# Nanobody design against a probable 2-phosphosulfolactate phosphatase

Target, a probable 2-phosphosulfolactate phosphatase from Bacillota: MLKIYVASTPHELPLVTDMAQYTAVVIDALRATSTITTALHNGCGRIFPVSTVAEAAALKEQMPHALLAGERQGAKLSGYDLGNSPFEYAPEAIAGREVIFTTSNGTRTLVACESAGLVVVASFLNRSAVAKAVQATGRDILIACAGHHGKLAAEDLACAGAIIVTFIEHQAYQLTDGALAALAIYGAWHDSLPALLGQSFSGRNVASLGYEDDIAYCAQLDVFNVVPIYQSKQITAS

Starting nanobody, numbered sequentially rather than by an antibody scheme: EVQLVESGGGVVQPGGSLRLSCVASRIDYILGNIAWYRQTPGNQRDWLATILGGSYKKYADSVKGRFTVSRDNAKNTVYLQMNSLRPEDTALYYCRDLITNYWGQGTLVTVSS

Predicted structure:
Amino acid sequence: MLKIYVASTPHELPLVTDMAQYTAVVIDALRATSTITTALHNGCGRIFPVSTVAEAAALKEQMPHALLAGERQGAKLSGYDLGNSPFEYAPEAIAGREVIFTTSNGTRTLVACESAGLVVVASFLNRSAVAKAVQATGRDILIACAGHHGKLAAEDLACAGAIIVTFIEHQAYQLTDGALAALAIYGAWHDSLPALLGQSFSGRNVASLGYEDDIAYCAQLDVFNVVPIYQSKQITAS
Amino acid sequence: EVQLVESGGGVVQPGGSLRLSCVASRIDYILGNIAWYRQTPGNQRDWLATILGGSYKKYADSVKGRFTVSRDNAKNTVYLQMNSLRPEDTALYYCRDLITNYWGQGTLVTVSS
């Protein structure tokens, strides 16, 4: 019987033994993984997630044509081409482009999972597509929630629950307590995801910065079919 | 050890209705997250409906609008109300606890004139 492990915060990732046995599903629903999903759906070529601003600058020197994108504390970095609002990633801005991407939580979580057998990027937007691709691998599943600054993000756990319910309807899995919690949150809020996201710490922060429209956007369920894959330091559409 | 127990199956004419029940074999086992399945001979079990806790309900397209899943917490029972039954609904019907993976032995539904 395969296992579903939910790491509710990045602090749980060091507790995972033998990460190579897992397909890792990385979630940062507000906003990093929603933004990555949107960018690739809109025809972005490649995304290079990096953990630090210094790494972004070094990579930009090697790739001067690439766009610099990202945020710290929700705000676009000074001198960057793009922030972390999905609305900035329209096809006109990013089709065919290469993007160097750094965020406070999501990109660090992606990098922390790089030793997994496969790493996919998930959001509410591509939930069913991710579930299908991940289940097809036949591996144990690690859902890695980015959280906010080491703390649990309710929206990440709700997104985990939305994905998990699709897995367990068609196959038996051994579930950790994090998976049970994810199912409980999603079960309670499935009809009111924009409200959950808006009331969360991350949602209030995003709204306080003037990005309240991102909340409703990121709460949309199953609107895209792209499954972004993180491999060899880059994210591409599958 | 826990077993789930389905009941309410039987023979019904096309267009008819049946209500299936799912209970646990032990009184101290609370039904929480339950799904319904059906199986015809030679085929795998098909997922039909899910109930998580008290409010989340989801249905397969083949039964949406005709079948309703519900629960009675006081009786610790999960129901599948099946309306507008068709001959293709003839199958062995199972409930399953989605967390513990306990199954029932099934209840037979036959839809024929």

Nothing here has been measured in the lab, and all structures and effects on binding are computed predictions.

## 1. Leu52Pro

The Leu52Pro mutant scores far below the starting design. Leu52, in the binder's CDR2, rests against target Val165, whereas the proline version cannot be placed reliably on the target. Proline has less reach and constrains the backbone, so it may disturb the loop as well as remove a hydrophobic contact.

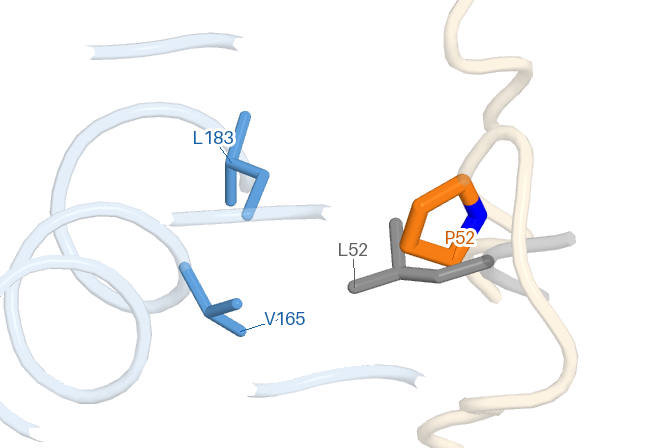
Leu52Pro near target Val165 and Leu183, with the old side chain in gray, the new one in orange and target residues in blue. Each close-up shows one of several predicted models, with close polar atoms joined by dashes; only those that persist from model to model count as bonds in the text.

## 2. Asn101Val

Asn101Val, in CDR3, has a negative predicted effect relative to the starting design. The asparagine lies against target Ala172 and hydrogen-bonds to the backbone of target Tyr173. Valine keeps the Ala172 contact, which binder Arg96 now shares, but its nonpolar side chain cannot make the hydrogen bond. That loss may account for the drop.

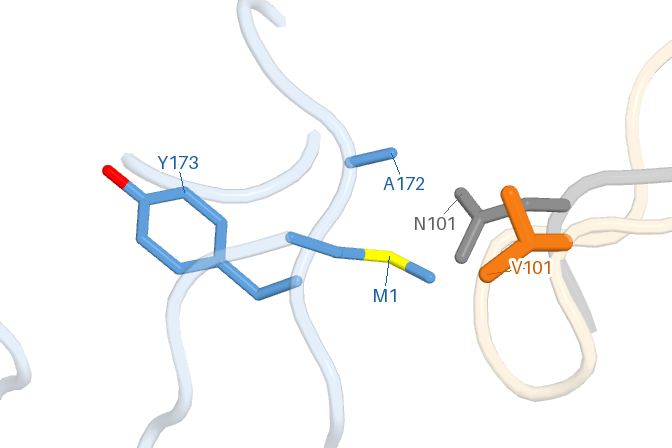
Asn101Val beside target Met1, Ala172 and Tyr173.

## 3. Tyr56His

With Tyr56His in CDR2, the binder scores below the starting design. Tyrosine covers target Val165, Tyr186, Gly187 and His190. Histidine stays against Tyr186 and His190, and its backbone hydrogen-bonds to the latter, but it leaves Val165 and Gly187. A smaller, more polar ring probably covers this patch less well.

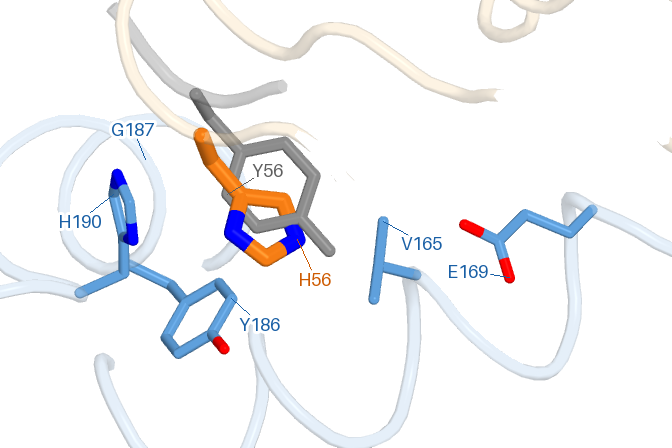
Tyr56His with target Val165, Glu169, Tyr186, Gly187 and His190.

## 4. Leu98Gly

The predicted effect of Leu98Gly is strongly negative against the starting design. This CDR3 leucine sits on Ile168 in a target helix, and with glycine the model finds no convincing arrangement of the complex. Removing the side chain likely exposes the isoleucine and makes the loop more flexible.

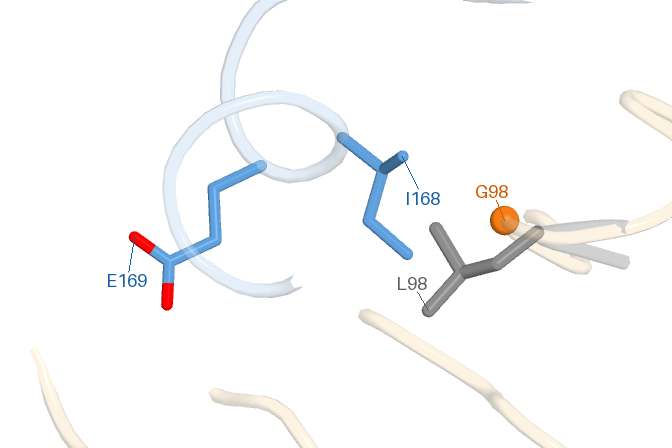
Leu98Gly next to target Ile168 and Glu169.

## 5. Asn33Trp

Asn33Trp, in CDR1, scores above the starting design and is carried forward. Asparagine has no consistent contact with the target, while tryptophan reaches Val165, Leu183 and Gly187. Its broad ring plausibly suits these aliphatic side chains and the open helix surface at the glycine.

Other binder residues adjust. Leu52 now meets target Gly187, Ser55 hydrogen-bonds to target His190 and Leu98 touches target Glu169, while Tyr56 gives up its contact with target Val165.

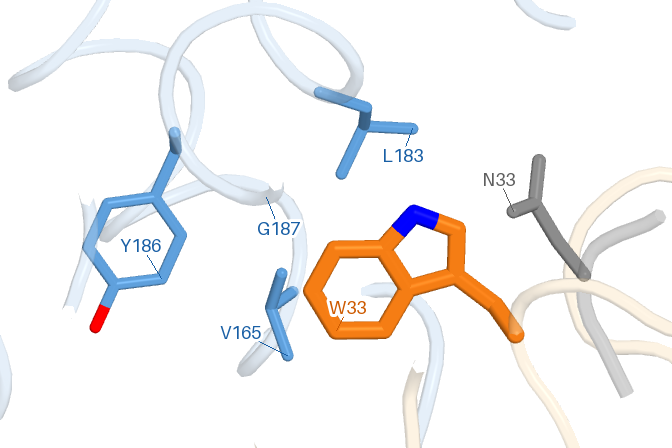
Asn33Trp among target Val165, Leu183, Tyr186 and Gly187.

## 6. Thr50Val and Leu98Met

Together, Thr50Val and Leu98Met score far below the best design so far, the Asn33Trp mutant. Thr50 in CDR2 touches and hydrogen-bonds to target Glu169, and Leu98 lies against target Ile168 and Glu169. The mutant's binding mode is uncertain. Valine lacks threonine's hydroxyl, and methionine is longer and more flexible than leucine, so either edit could be responsible.

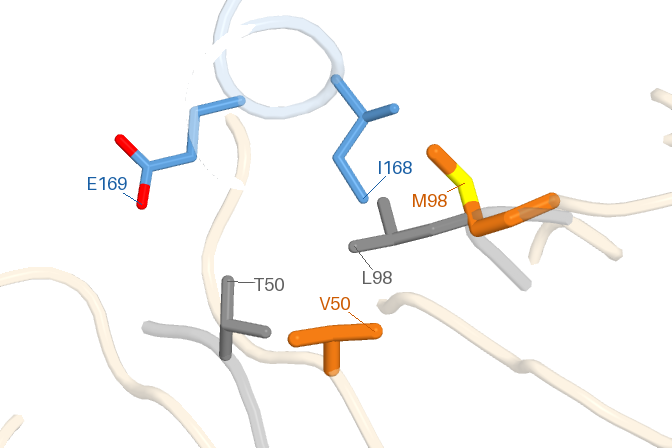
Thr50Val and Leu98Met by target Ile168 and Glu169.

## 7. Thr50Ile

Thr50Ile alone has a large negative predicted effect compared with the best design so far. The threonine's hydrogen bond to target Glu169 is impossible for an isoleucine side chain, and no dependable complex emerges. Extra nonpolar bulk in place of a hydroxyl probably suits the nearby carboxylate poorly.

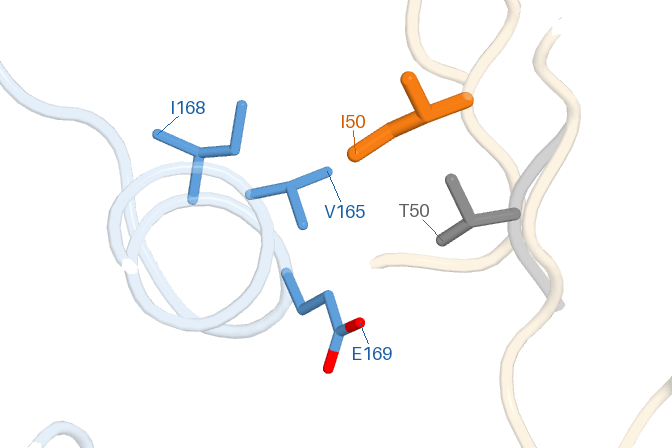
Thr50Ile near target Val165, Ile168 and Glu169.

## 8. Leu98Lys

Leu98Lys leaves the binder scoring well below the best design so far. Leucine contacts target Ile168 and Glu169, but the lysine mutant has no clear placement. Although a positive charge might seem to suit the glutamate, this result and the glycine mutant suggest that hydrophobic cover for Ile168 matters more.

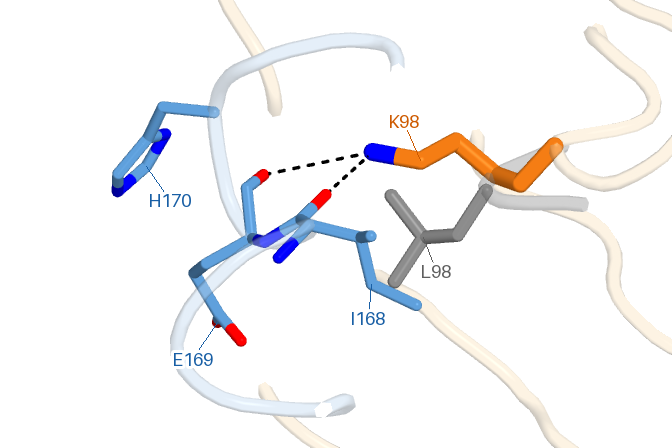
Leu98Lys with target Ile168, Glu169 and His170.

## 9. Arg96Ala

Against the best design so far, the predicted effect of Arg96Ala is sharply negative. The CDR3 arginine donates a hydrogen bond to the backbone of target Ile168, near the end of its helix. Alanine has neither the length nor the donor groups for this, which may be why the model cannot settle on a bound position.

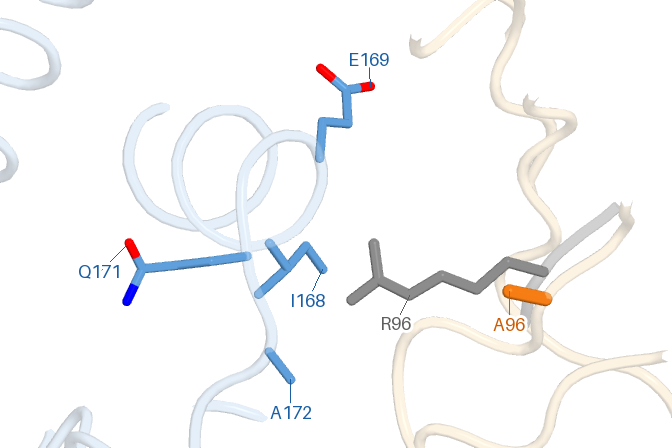
Arg96Ala beside target Ile168, Glu169, Gln171 and Ala172.

## 10. Asn101Met

The Asn101Met mutant scores far below the best design so far. Asn101 touches Ala172 in a target loop, and with methionine the complex is too uncertain to interpret. Both nonpolar replacements fare worse than asparagine, hinting that a compact polar residue fits here, though the contacts do not explain the size of this drop.

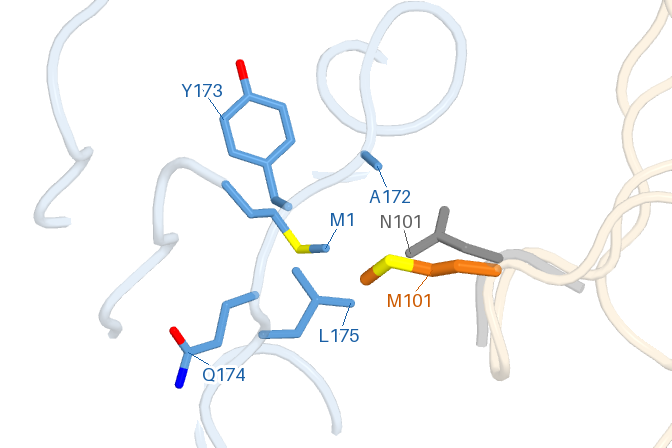
Asn101Met, laid onto the earlier design's pose, near target Ala172, Tyr173 and Gln174.

## 11. Lys58His

For Lys58His in CDR2, the predicted effect is positive, and the edit joins Asn33Trp in the best design so far. Lysine forms a salt bridge with target Glu169, and histidine replaces it with a hydrogen bond to the same residue. A shorter, less flexible partner may fit better, but the contacts alone do not establish why.

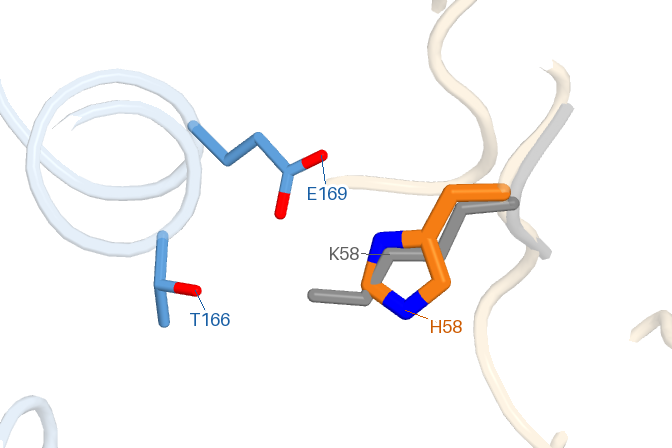
Lys58His next to target Thr166 and Glu169.

## 12. Arg96Gly

Arg96Gly scores far below the best design so far, which now carries Trp33 and His58. The hydrogen bond to the backbone of target Ile168 disappears, and glycine makes no lasting contact. Binder framework residue Tyr37 gains packing against target Glu169, apparently too little to compensate. As with alanine, the likely problem is the missing long, polar side chain.

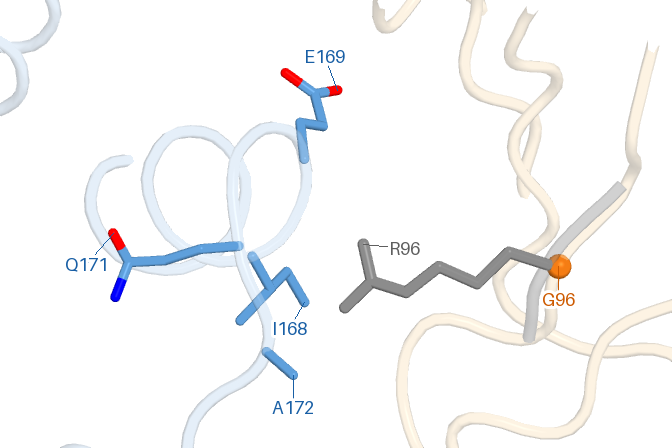
Arg96Gly with target Ile168, Glu169, Gln171 and Ala172.

## 13. Thr50Pro and Ser55Gly

Combining Thr50Pro and Ser55Gly in CDR2 gives a strongly negative predicted effect relative to the best design so far. Thr50 hydrogen-bonds to target Glu169 and Ser55 to target His190. The edits remove both hydroxyls and change backbone flexibility, and the model no longer places the binder with any certainty. The earlier Thr50Ile result makes position 50 a suspect, but the contributions cannot be separated.

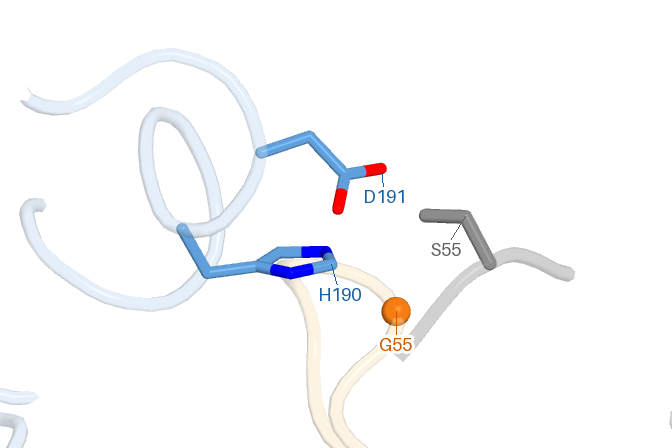
Ser55Gly, laid onto the earlier design's pose, near target His190 and Asp191.

## 14. Thr50Arg and Ile99Glu

The mutant carrying Thr50Arg and Ile99Glu scores a long way below the best design so far. Thr50 bonds to target Glu169, and Ile99 in CDR3 rests on target Leu180; after the edits, no trustworthy interface is found. Arginine could complement the glutamate's charge but may be too large, while Glu99 would put a charge against a hydrophobic residue. Either could explain the result.

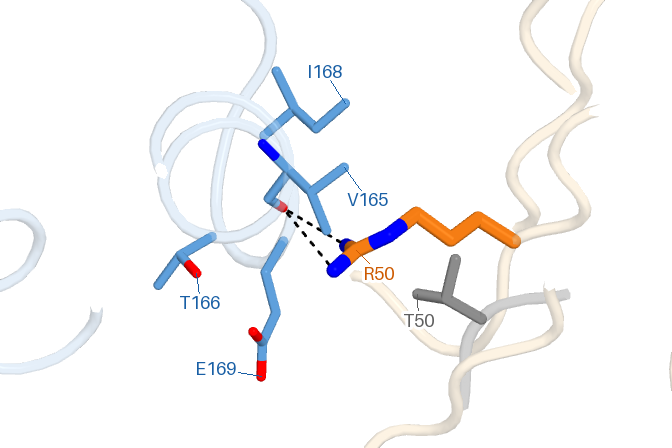
Thr50Arg near target Val165, Thr166, Ile168 and Glu169.

## 15. Leu52Trp and Tyr56Phe

Leu52Trp with Tyr56Phe scores above the best design so far, and both CDR2 edits are kept. Leu52 touches target Gly187, and tryptophan extends that contact to Ala184. These small helix residues plausibly leave room for a large, flat ring.

Phe56 contacts target Val165, Tyr186 and His190, as Tyr56 does in the preceding design, suggesting that the hydroxyl is dispensable. Binder Ser55 loses its side-chain hydrogen bond to target His190. Trp52 supplies the new contact, but neither edit is tested alone, so the gain belongs to the pair.

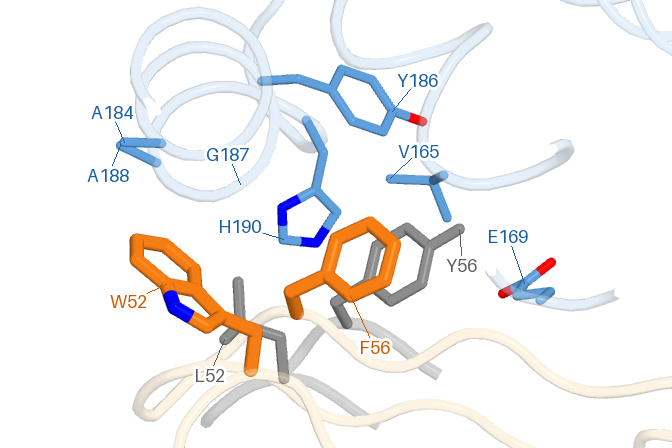
Leu52Trp and Tyr56Phe among target Val165, Ala184, Tyr186, Gly187 and His190.

## What the predictions favor

The best design overall carries Asn33Trp, Leu52Trp, Tyr56Phe and Lys58His. It scores far above the starting design, and its interface is predicted with confidence.

Final nanobody: EVQLVESGGGVVQPGGSLRLSCVASRIDYILGWIAWYRQTPGNQRDWLATIWGGSFKHYADSVKGRFTVSRDNAKNTVYLQMNSLRPEDTALYYCRDLITNYWGQGTLVTVSS

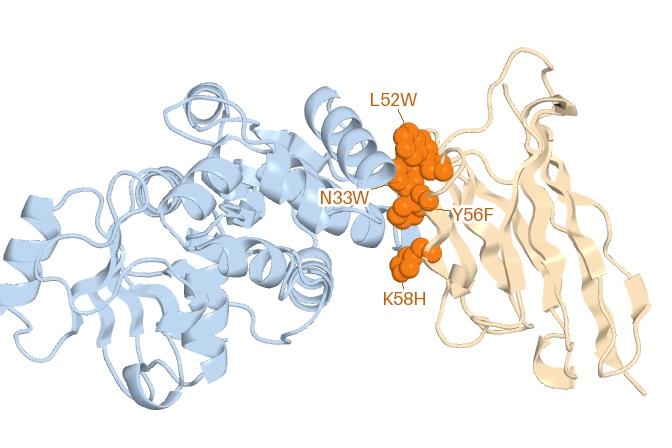
The whole final complex, with the target in pale blue, the binder in pale orange and side chains that differ from the start as orange spheres.

The predictions favor large aromatic side chains over the target's helical patch at Val165, Leu183, Ala184, Tyr186 and Gly187. Binder Trp33, Trp52 and Phe56 cover it, and the backbone of binder Ser55 hydrogen-bonds to the neighboring target His190.

Around target Glu169, the preference is for hydrogen-bonding partners: a small hydroxyl at binder position 50 and histidine over lysine at 58. Framework residues Tyr37 and Trp47, never varied, bond to the glutamate's backbone and lie against it, respectively.

In CDR3, the model favors keeping Arg96, which in the final design hydrogen-bonds to the backbone of target Ile168 and Gln171. It also favors hydrophobic Leu98 on target Ile168 and compact, polar Asn101 by target Ala172. Binder Ile99 covers target Leu180, although its importance is not isolated.

The binder changes that the predictions argue against are proline at 52, histidine at 56, truncation of Arg96, glycine or lysine at 98, and valine or methionine at 101. Every mutant that replaces Thr50 also fares much worse, though only isoleucine is tested on its own.